Nanobody variants against PqqD

Our target was coenzyme PQQ synthesis protein D (PqqD) from Micromonosporaceae.

Target sequence: MSEQQTTHRVDRARVVWRQTGQEIVVLDTVGAVYYGLDRSGALLWELLVTGTPESELVARLVRDAPVDPAQARKDVHTFLTELRRHGLLEPV

Starting nanobody, numbered sequentially along the chain: EVQLQASGGGFVQPGGSLRLSCAASGYPISDLNVGWFRQAPGKEREFVSAITNSGIIITYYADSVKGRFTISRDNSKNTVYLQMNSLRAEDTATYYCAPFKDSDYVTDESYYLYWGQGTQVTVSS

Here is the predicted structure of the unmutated complex.
């Protein structure tokens, strides 16, 4: 059974980023604030660059972090909410 | 009531380093988002850096300090640190730390709950 899911994608017109070790530094070119994303955030950011549904973000976190699925869903939701609050994702 | 105490300031030459501490008492730092602001005499308080308490940690830096300052949290010491490297004269200020709610704007001081005593950082040759 297929479900329509929102695709979440980095707003490439607004941000630039670079990898530094296992972390990512993001510059919001409008707000002039730099964000540091830890290893988990960097893993999710890679998927967000190409566009991804929330379920794929959760699956990636469960696979690659010591986080149970319920906690992963909460962490991903919080992460997406923060990125969207700061305008770093394309409008849905 | 959560109480945060900033410490670790001092006198340092340009290019030097200092590590500031923001220690919580009576409450676990792991439950707090913590931000640092600074204020030089005659100037408005300005955002420096912040760290979230979420499972996926986000750190924030003002453009003026990016690449020179690093914020971190050590839950075993109930403390948030601000490592300040490559200090410049314009970093001279009183530095304050305060908690903010998850839904608050990290750079907007009006969304921070309380301001304790600051710690003075003086960068001069």
């Amino acid at each position: 059974m297929s479900e329509q899911q929102t695709t979440h994608r980095v707003d490439r017109a607004r941000v630039v980023w670079r990898q530094t070790g296992q972390e990512i530094v993001v510059l919001d070119t409008v707000g002039a604030v730099y964000y540091g994303l830890d290893r988990s955030g960097a893993l999710l950011w890679e998927l967000l660059v190409t566009g991804t549904p929330e379920s794929e973000l959760v699956a990636r976190l469960v696979r690659d972090a010591p986080v149970d699925p319920a906690q992963a869903r909460k962490d991903v939701h919080t992460f997406l909410t923060e990125l969207r609050r700061h305008g770093l994702l394309e409008p849905v | 009531e959560v109480q945060l105490q900033a410490s670790g300031g001092g006198f340092v030459q340009p290019g030097g380093s200092l590590r500031l501490s923001c220690a919580a008492s009576g409450y676990p730092i792991s439950d707090l988002n913590v931000g640092w602001f600074r204020q030089a005499p005659g100037k408005e308080r300005e955002f420096v850096s912040a760290i979230t308490n979420s499972g996926i940690i986000i750190t924030y830096y003002a453009d003026s300090v990016k690449g020179r300052f690093t914020i971190s949290r050590d839950n075993s010491k109930n403390t948030v640190y601000l490592q300040m490297n490559s200090l410049r004269a314009e970093d001279t200020a009183t530095y304050y730390c305060a908690p903010f709610k998850d839904s608050d704007y990290v750079t907007d001081e009006s969304y921070y709950l309380y301001w304790g005593q600051g710690t003075q950082v003086t960068v001069s040759s």

All structures and binding outcomes here were computed, with no experimental measurement behind them.

We begin with I58A/T59M, in the binder's CDR2. With these replacements, the parent, meaning the best design so far, was predicted to remain by far the better binder. I58 had rested against target L37, F79 and E82, while T59 had hydrogen-bonded to the backbone of G36 on a target strand. The variant had no reliable pose. Alanine would remove hydrophobic bulk and methionine a hydroxyl, and either could have mattered.

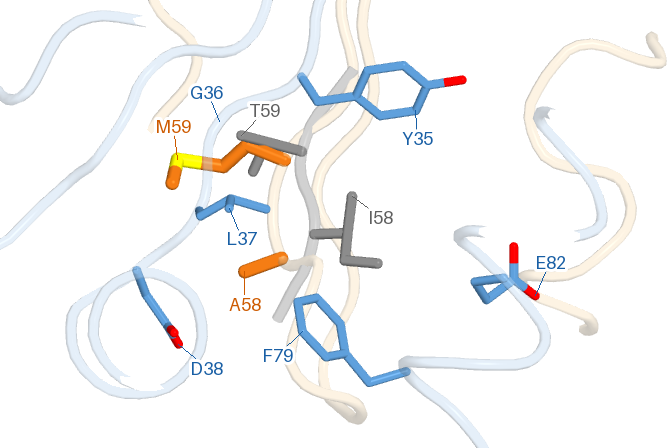
I58A/T59M near target G36, L37, F79 and E82, with old side chains gray, new ones orange and target residues blue. In every panel, a dashed line is a polar contact in that particular model; a bond that most other predictions lack is treated as absent in the text.

The predicted effect of S54G/I56D/S103T on target engagement was a large reduction. Binder S54 had only grazed target T78, and the backbone of S103, in CDR3, had bonded to R85. I56 had nestled against S40, D75 and F79 on the target's helices. No convincing pose emerged. An aspartate beside target D75 was a plausible culprit, though not an isolated one.

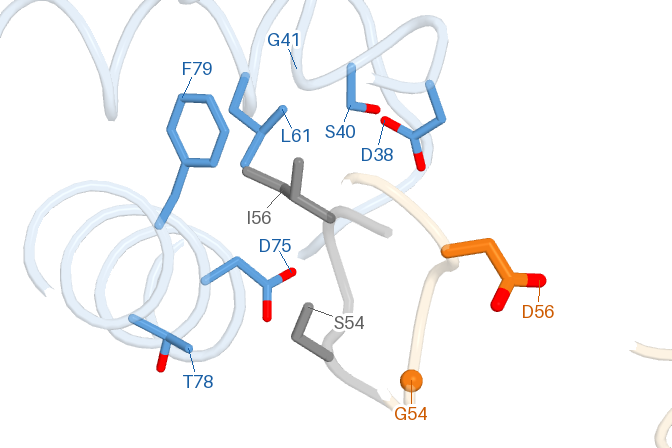
I56D and S54G, laid onto the parent's pose, near target S40, D75, T78 and F79.

In the I57Y/D102W/T107D variant, the modelled interaction was greatly weakened. Binder Y57 still touched target D38 but lacked the backbone hydrogen bonds of I57, which may have been the main cost. In CDR3, W102 leaned on target R85, D107 stayed marginal at V33, and D104 gained a salt bridge to R85, without rescuing the variant.

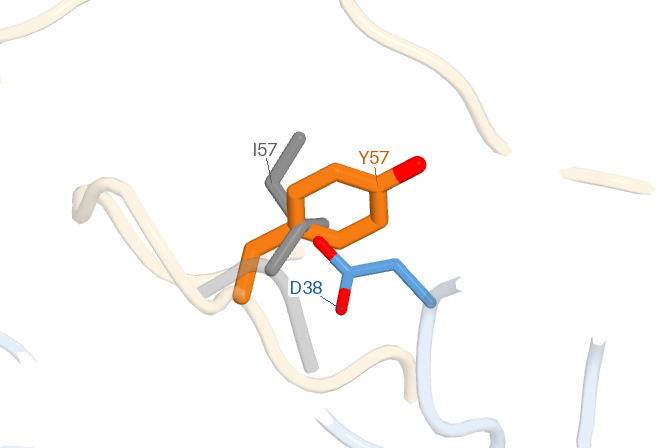
I57Y beside target D38.

Swapping in Y105T left a predicted binder about as good as the parent. The CDR3 tyrosine had lain against target R85, and threonine made no lasting contact, so that packing seemed dispensable. We kept the parent.

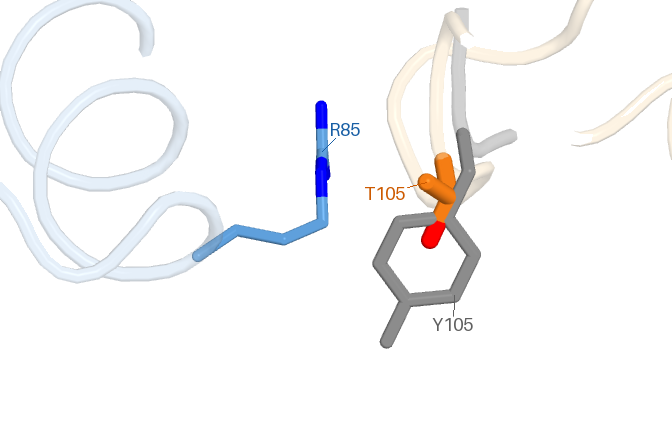
Y105T near target R85.

With S54I/I58L/S110A, the parent was again expected to be the better binder. Binder I54 reached target T78 and E82, S103 bonded to E82, and D104 paired with R85. Position 110 stayed off the interface. But L58 kept only E82, losing L37 and F79, which suggested that the shape of isoleucine mattered on this hydrophobic patch.

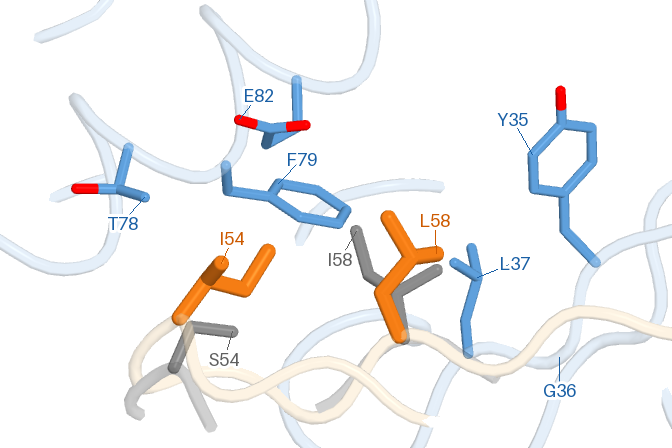
I58L and S54I near target L37, T78, F79 and E82.

Under G55W/I58L/Y105R, predicted engagement fell sharply. Binder G55 had only brushed target D38 and D75, I58 had covered the L37 and F79 patch, and Y105 had touched R85. Without a dependable pose, we could not separate the added bulk at 55, the altered branching at 58 and a positive charge near R85.

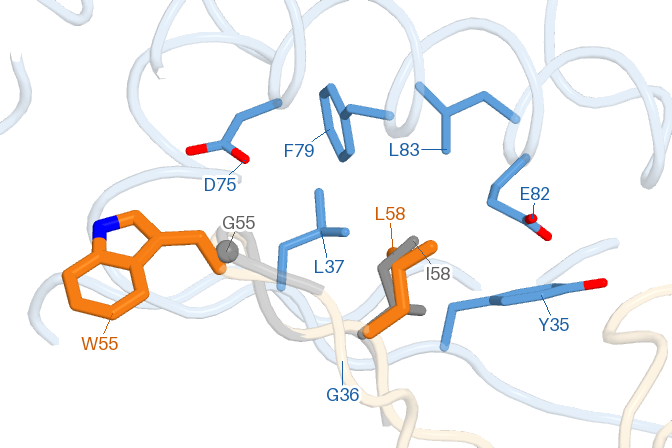
I58L and G55W near target L37, D75, F79 and E82.

In the G55Y variant, the computed interaction was roughly preserved. The new CDR2 ring reached target A65, so a large residue could fit here, but it brought no clear benefit and was not retained.

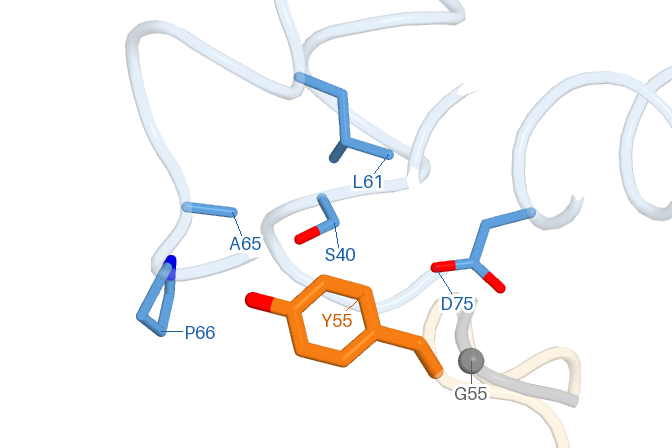
G55Y near target L61, A65, P66 and D75.

Swapping in I56G gave a far weaker predicted binder. Glycine removed the side chain that had sat against target S40, D75 and F79, and no credible pose remained. This single replacement pointed to I56 as an anchor, though added backbone flexibility may also have hurt.

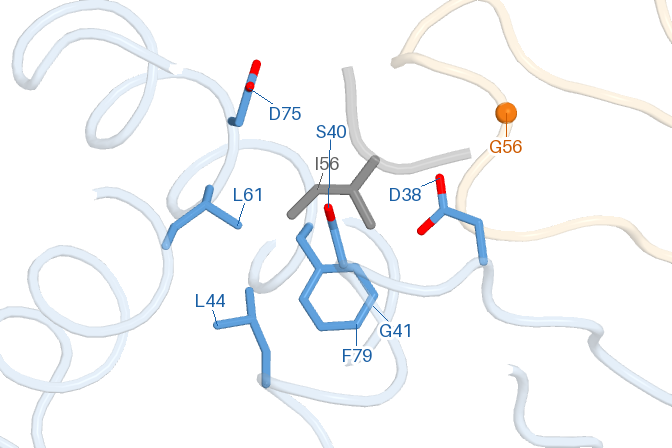
I56G, laid onto the parent's pose, near target S40, D75 and F79.

With T59S/V106N, the parent was about matched in predicted binding, and it stayed. Binder S59 kept the backbone-to-backbone bond with target G36 but lost the side-chain bond. N106 gave up valine's contact with H86, while D104 gained a salt bridge to R85. Either the losses were minor or the gain offset them.

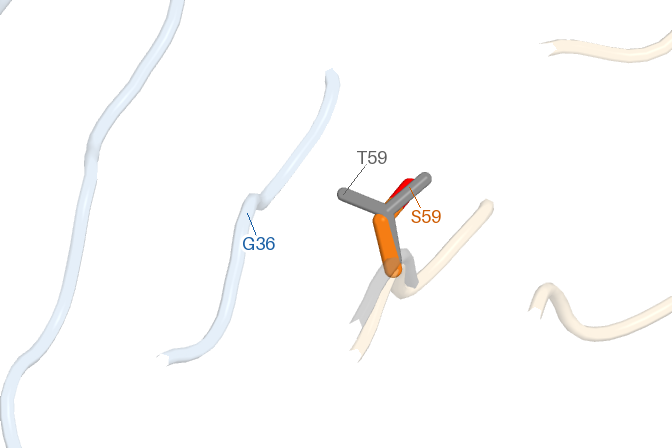
T59S beside target G36.

The effect of S54Y on predicted engagement was an improvement. Where serine had scarcely reached target T78, tyrosine lay against both T78 and E82 and hydrogen-bonded to E82. The ring probably helped by covering helix surface that serine left open. This variant became the parent.

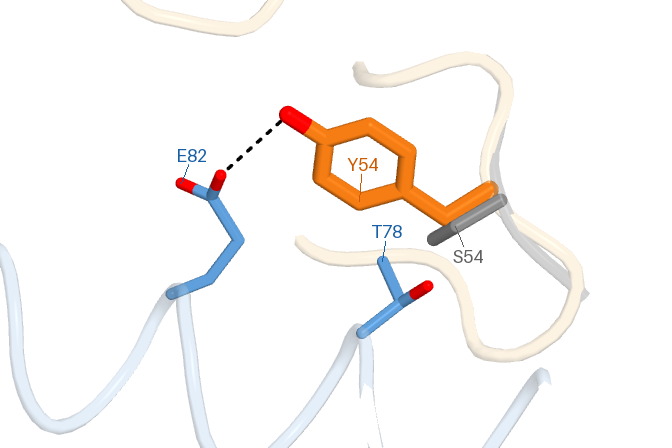
S54Y beside target T78 and E82.

In the Y54K variant, the modelled interaction was weakened. You might expect lysine to pair with target E82, but it touched only T78. The binder's framework residue Y60 also lost a hydrogen bond to target H86. A flexible charged chain seemed a poor substitute for the ring.

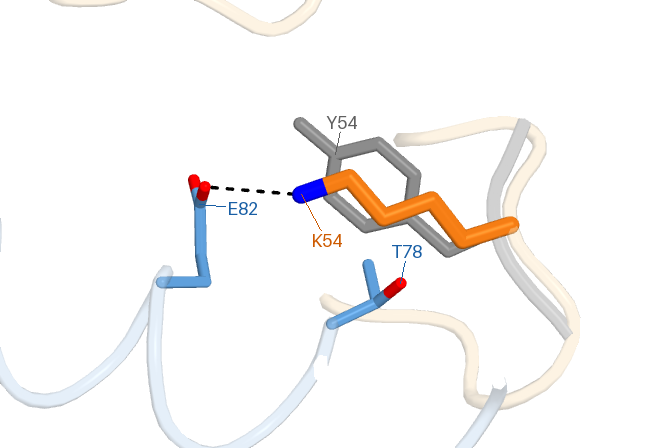
Y54K near target T78 and E82.

Swapping in G55S/I56F/D104P left a weaker predicted binder. Binder S55 bonded to target D75, F56 extended its reach to G41, L44 and L61, and P104, previously an aspartate without stable contact, met T81 and E82. Despite these and other gains, binder Y54 and I58 lost their packing on E82, and Y60 its bond to H86. The binder may have shifted to accommodate the replacements.

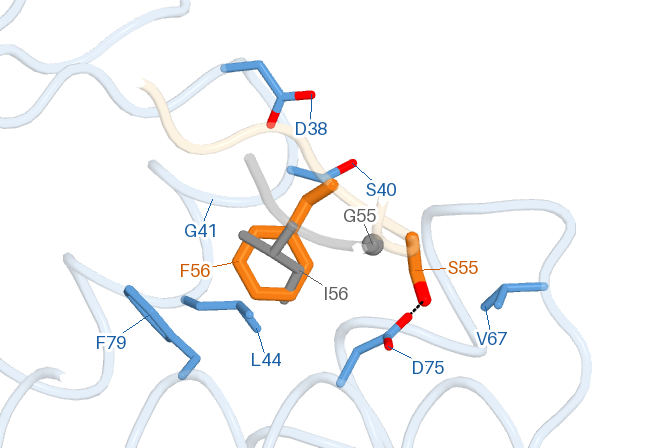
I56F and G55S near target S40, L44, V67, D75 and F79.

With I56F alone, the parent was predicted to be much the better binder. The fit of isoleucine against target S40, D75 and F79 gave way to no trustworthy pose. Phenylalanine is also hydrophobic, so size or shape was the likely problem.

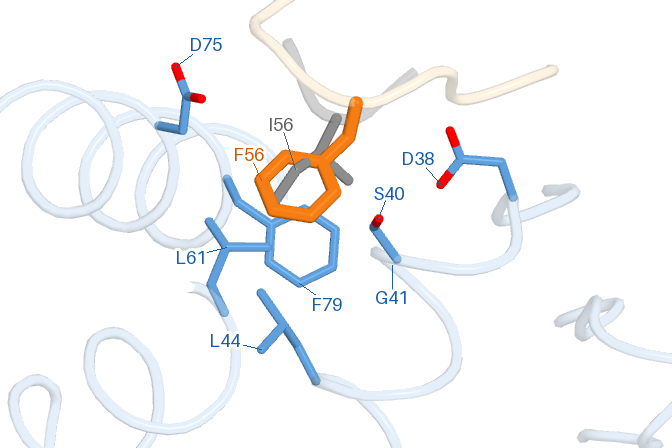
I56F near target S40, L44, D75 and F79.

Under G55S/D104P/L113D, predicted engagement improved. Binder S55 hydrogen-bonded to target D75, which glycine had only skimmed, and P104 settled against R85. Position 113, in CDR3, had no persistent contact before or after, and I58 lost its contact with E82. No replacement could take sole credit, but the earlier G55S/I56F/D104P result now looked attributable to F56, unless D113 helped indirectly. All three were carried forward with Y54.

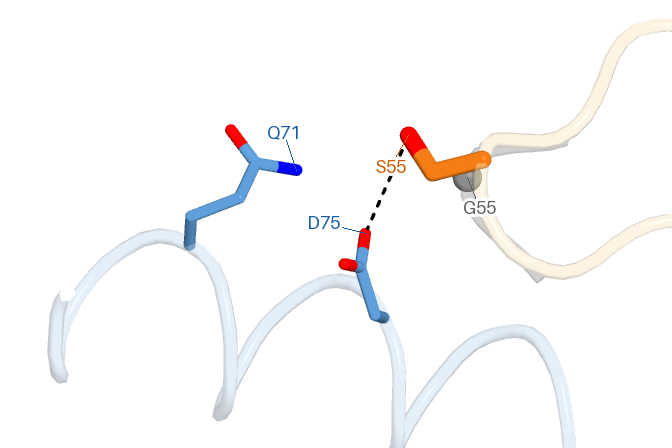
G55S near target Q71 and D75.

In the Y54L/I56F variant, the computed interaction was weakened. Binder L54 touched target D75 and T78 but gave up E82. F56 again reached G41, L44 and L61, while Y60 left H86 and bonded to E82 instead. Contacts gained around CDR2 apparently came at a price elsewhere.

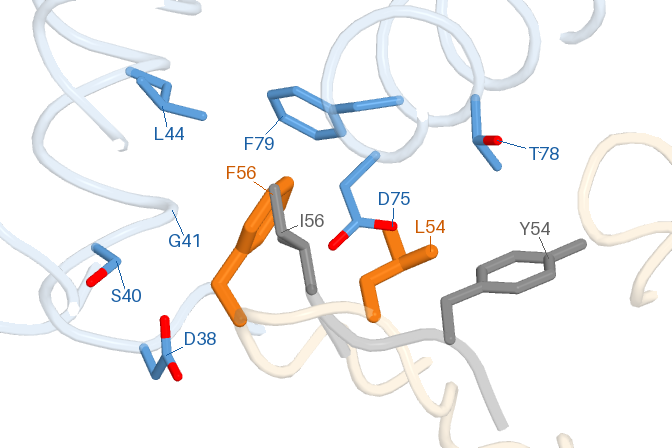
I56F and Y54L near target S40, L44, D75, T78 and F79.

Swapping I56F alone into this newer parent left a far weaker predicted binder. F56 kept the target partners of isoleucine and added G41, L44 and L61, and binder Y54 and S55 gained contacts too. Yet Y60 lost both its packing and its bond to target H86. The larger ring seemed to disturb how the whole binder sat, although the contacts did not explain why it fared worse here than alongside L54.

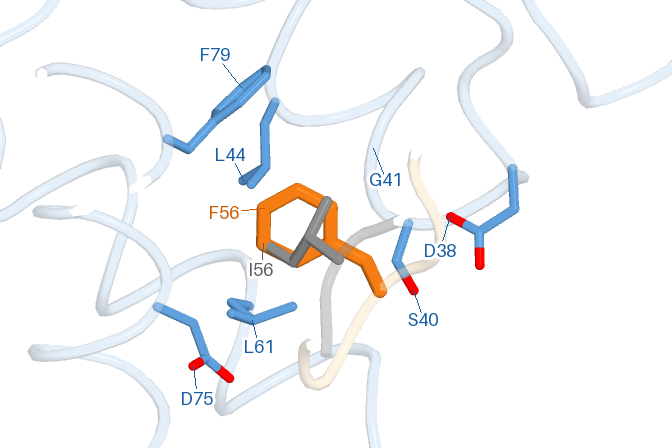
I56F near target S40, G41, L44, L61, D75 and F79.

With Y54F/P104V, the parent was outperformed in predicted binding. Binder F54 still covered target T78 and E82 without the hydrogen bond, suggesting that the ring mattered more than its hydroxyl. V104 lay against R85, as proline had. These contacts did not explain the gain, and neither replacement was tried alone. Both entered the new parent.

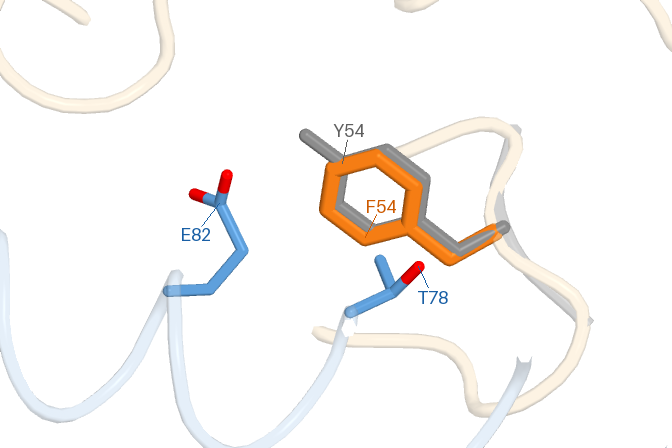
Y54F beside target T78 and E82.

The predicted effect of F54Y/D102W on engagement was a large reduction. Binder D102 had formed a salt bridge with target R85, whereas tryptophan sat against T78, and Y54 touched T78 but not E82. Although I56 gained L44 and L61, framework Y60 traded its bond to H86 for one to E82, and D63 lost Y34. Since tyrosine at 54 had served well before, D102W was the likelier cause.

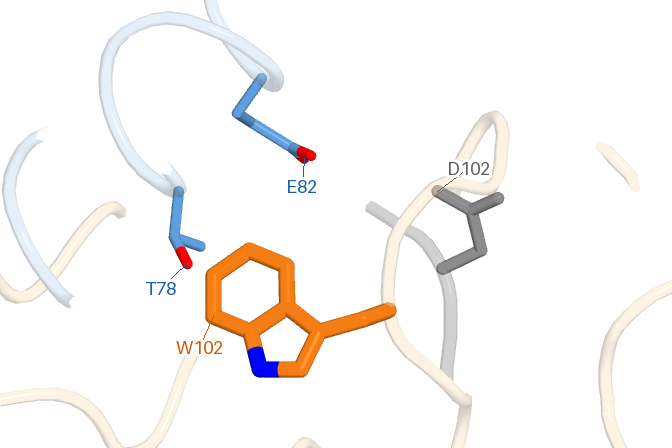
D102W near target T78 and E82, with the parent laid onto the variant's pose.

The best design overall was therefore the Y54F/P104V variant, which differed from the start by S54F/G55S/D104V/L113D. It was predicted to bind far better than the starting nanobody, with a confidently modelled interface.

Its sequence was: EVQLQASGGGFVQPGGSLRLSCAASGYPISDLNVGWFRQAPGKEREFVSAITNFSIIITYYADSVKGRFTISRDNSKNTVYLQMNSLRAEDTATYYCAPFKDSVYVTDESYYDYWGQGTQVTVSS

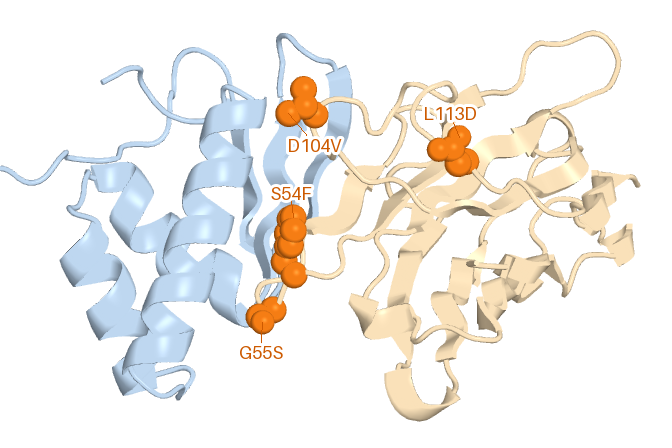
The whole final complex, with the target pale blue, the binder pale orange and side chains that differ from the start as orange spheres.

So what did this target want? The predictions favored a binder whose backbone at 57, 59 and 61 bonded to target D38, G36 and Y34, with framework D63 and K66 against Y34 and Y60 against H86. They favored isoleucine at binder 56, facing S40, D75 and F79, where both glycine and phenylalanine fared badly. Every variant that replaced I58, on target L37 and F79, also fell behind, though always with other replacements present.

Around that core, the predictions favored an aromatic ring at binder 54 over target T78 and E82. The best design also had a small hydrogen-bond donor at 55 for D75, aspartate at 102 and valine at 104 for R85, and serine at 103 for E82, though their separate contributions were not established. Binder 105 and 106 seemed more forgiving. The things to avoid were lysine at 54, a smaller, bulkier or acidic residue at 56, probably tryptophan at 102, and extra contacts gained at the expense of the bond between binder Y60 and target H86.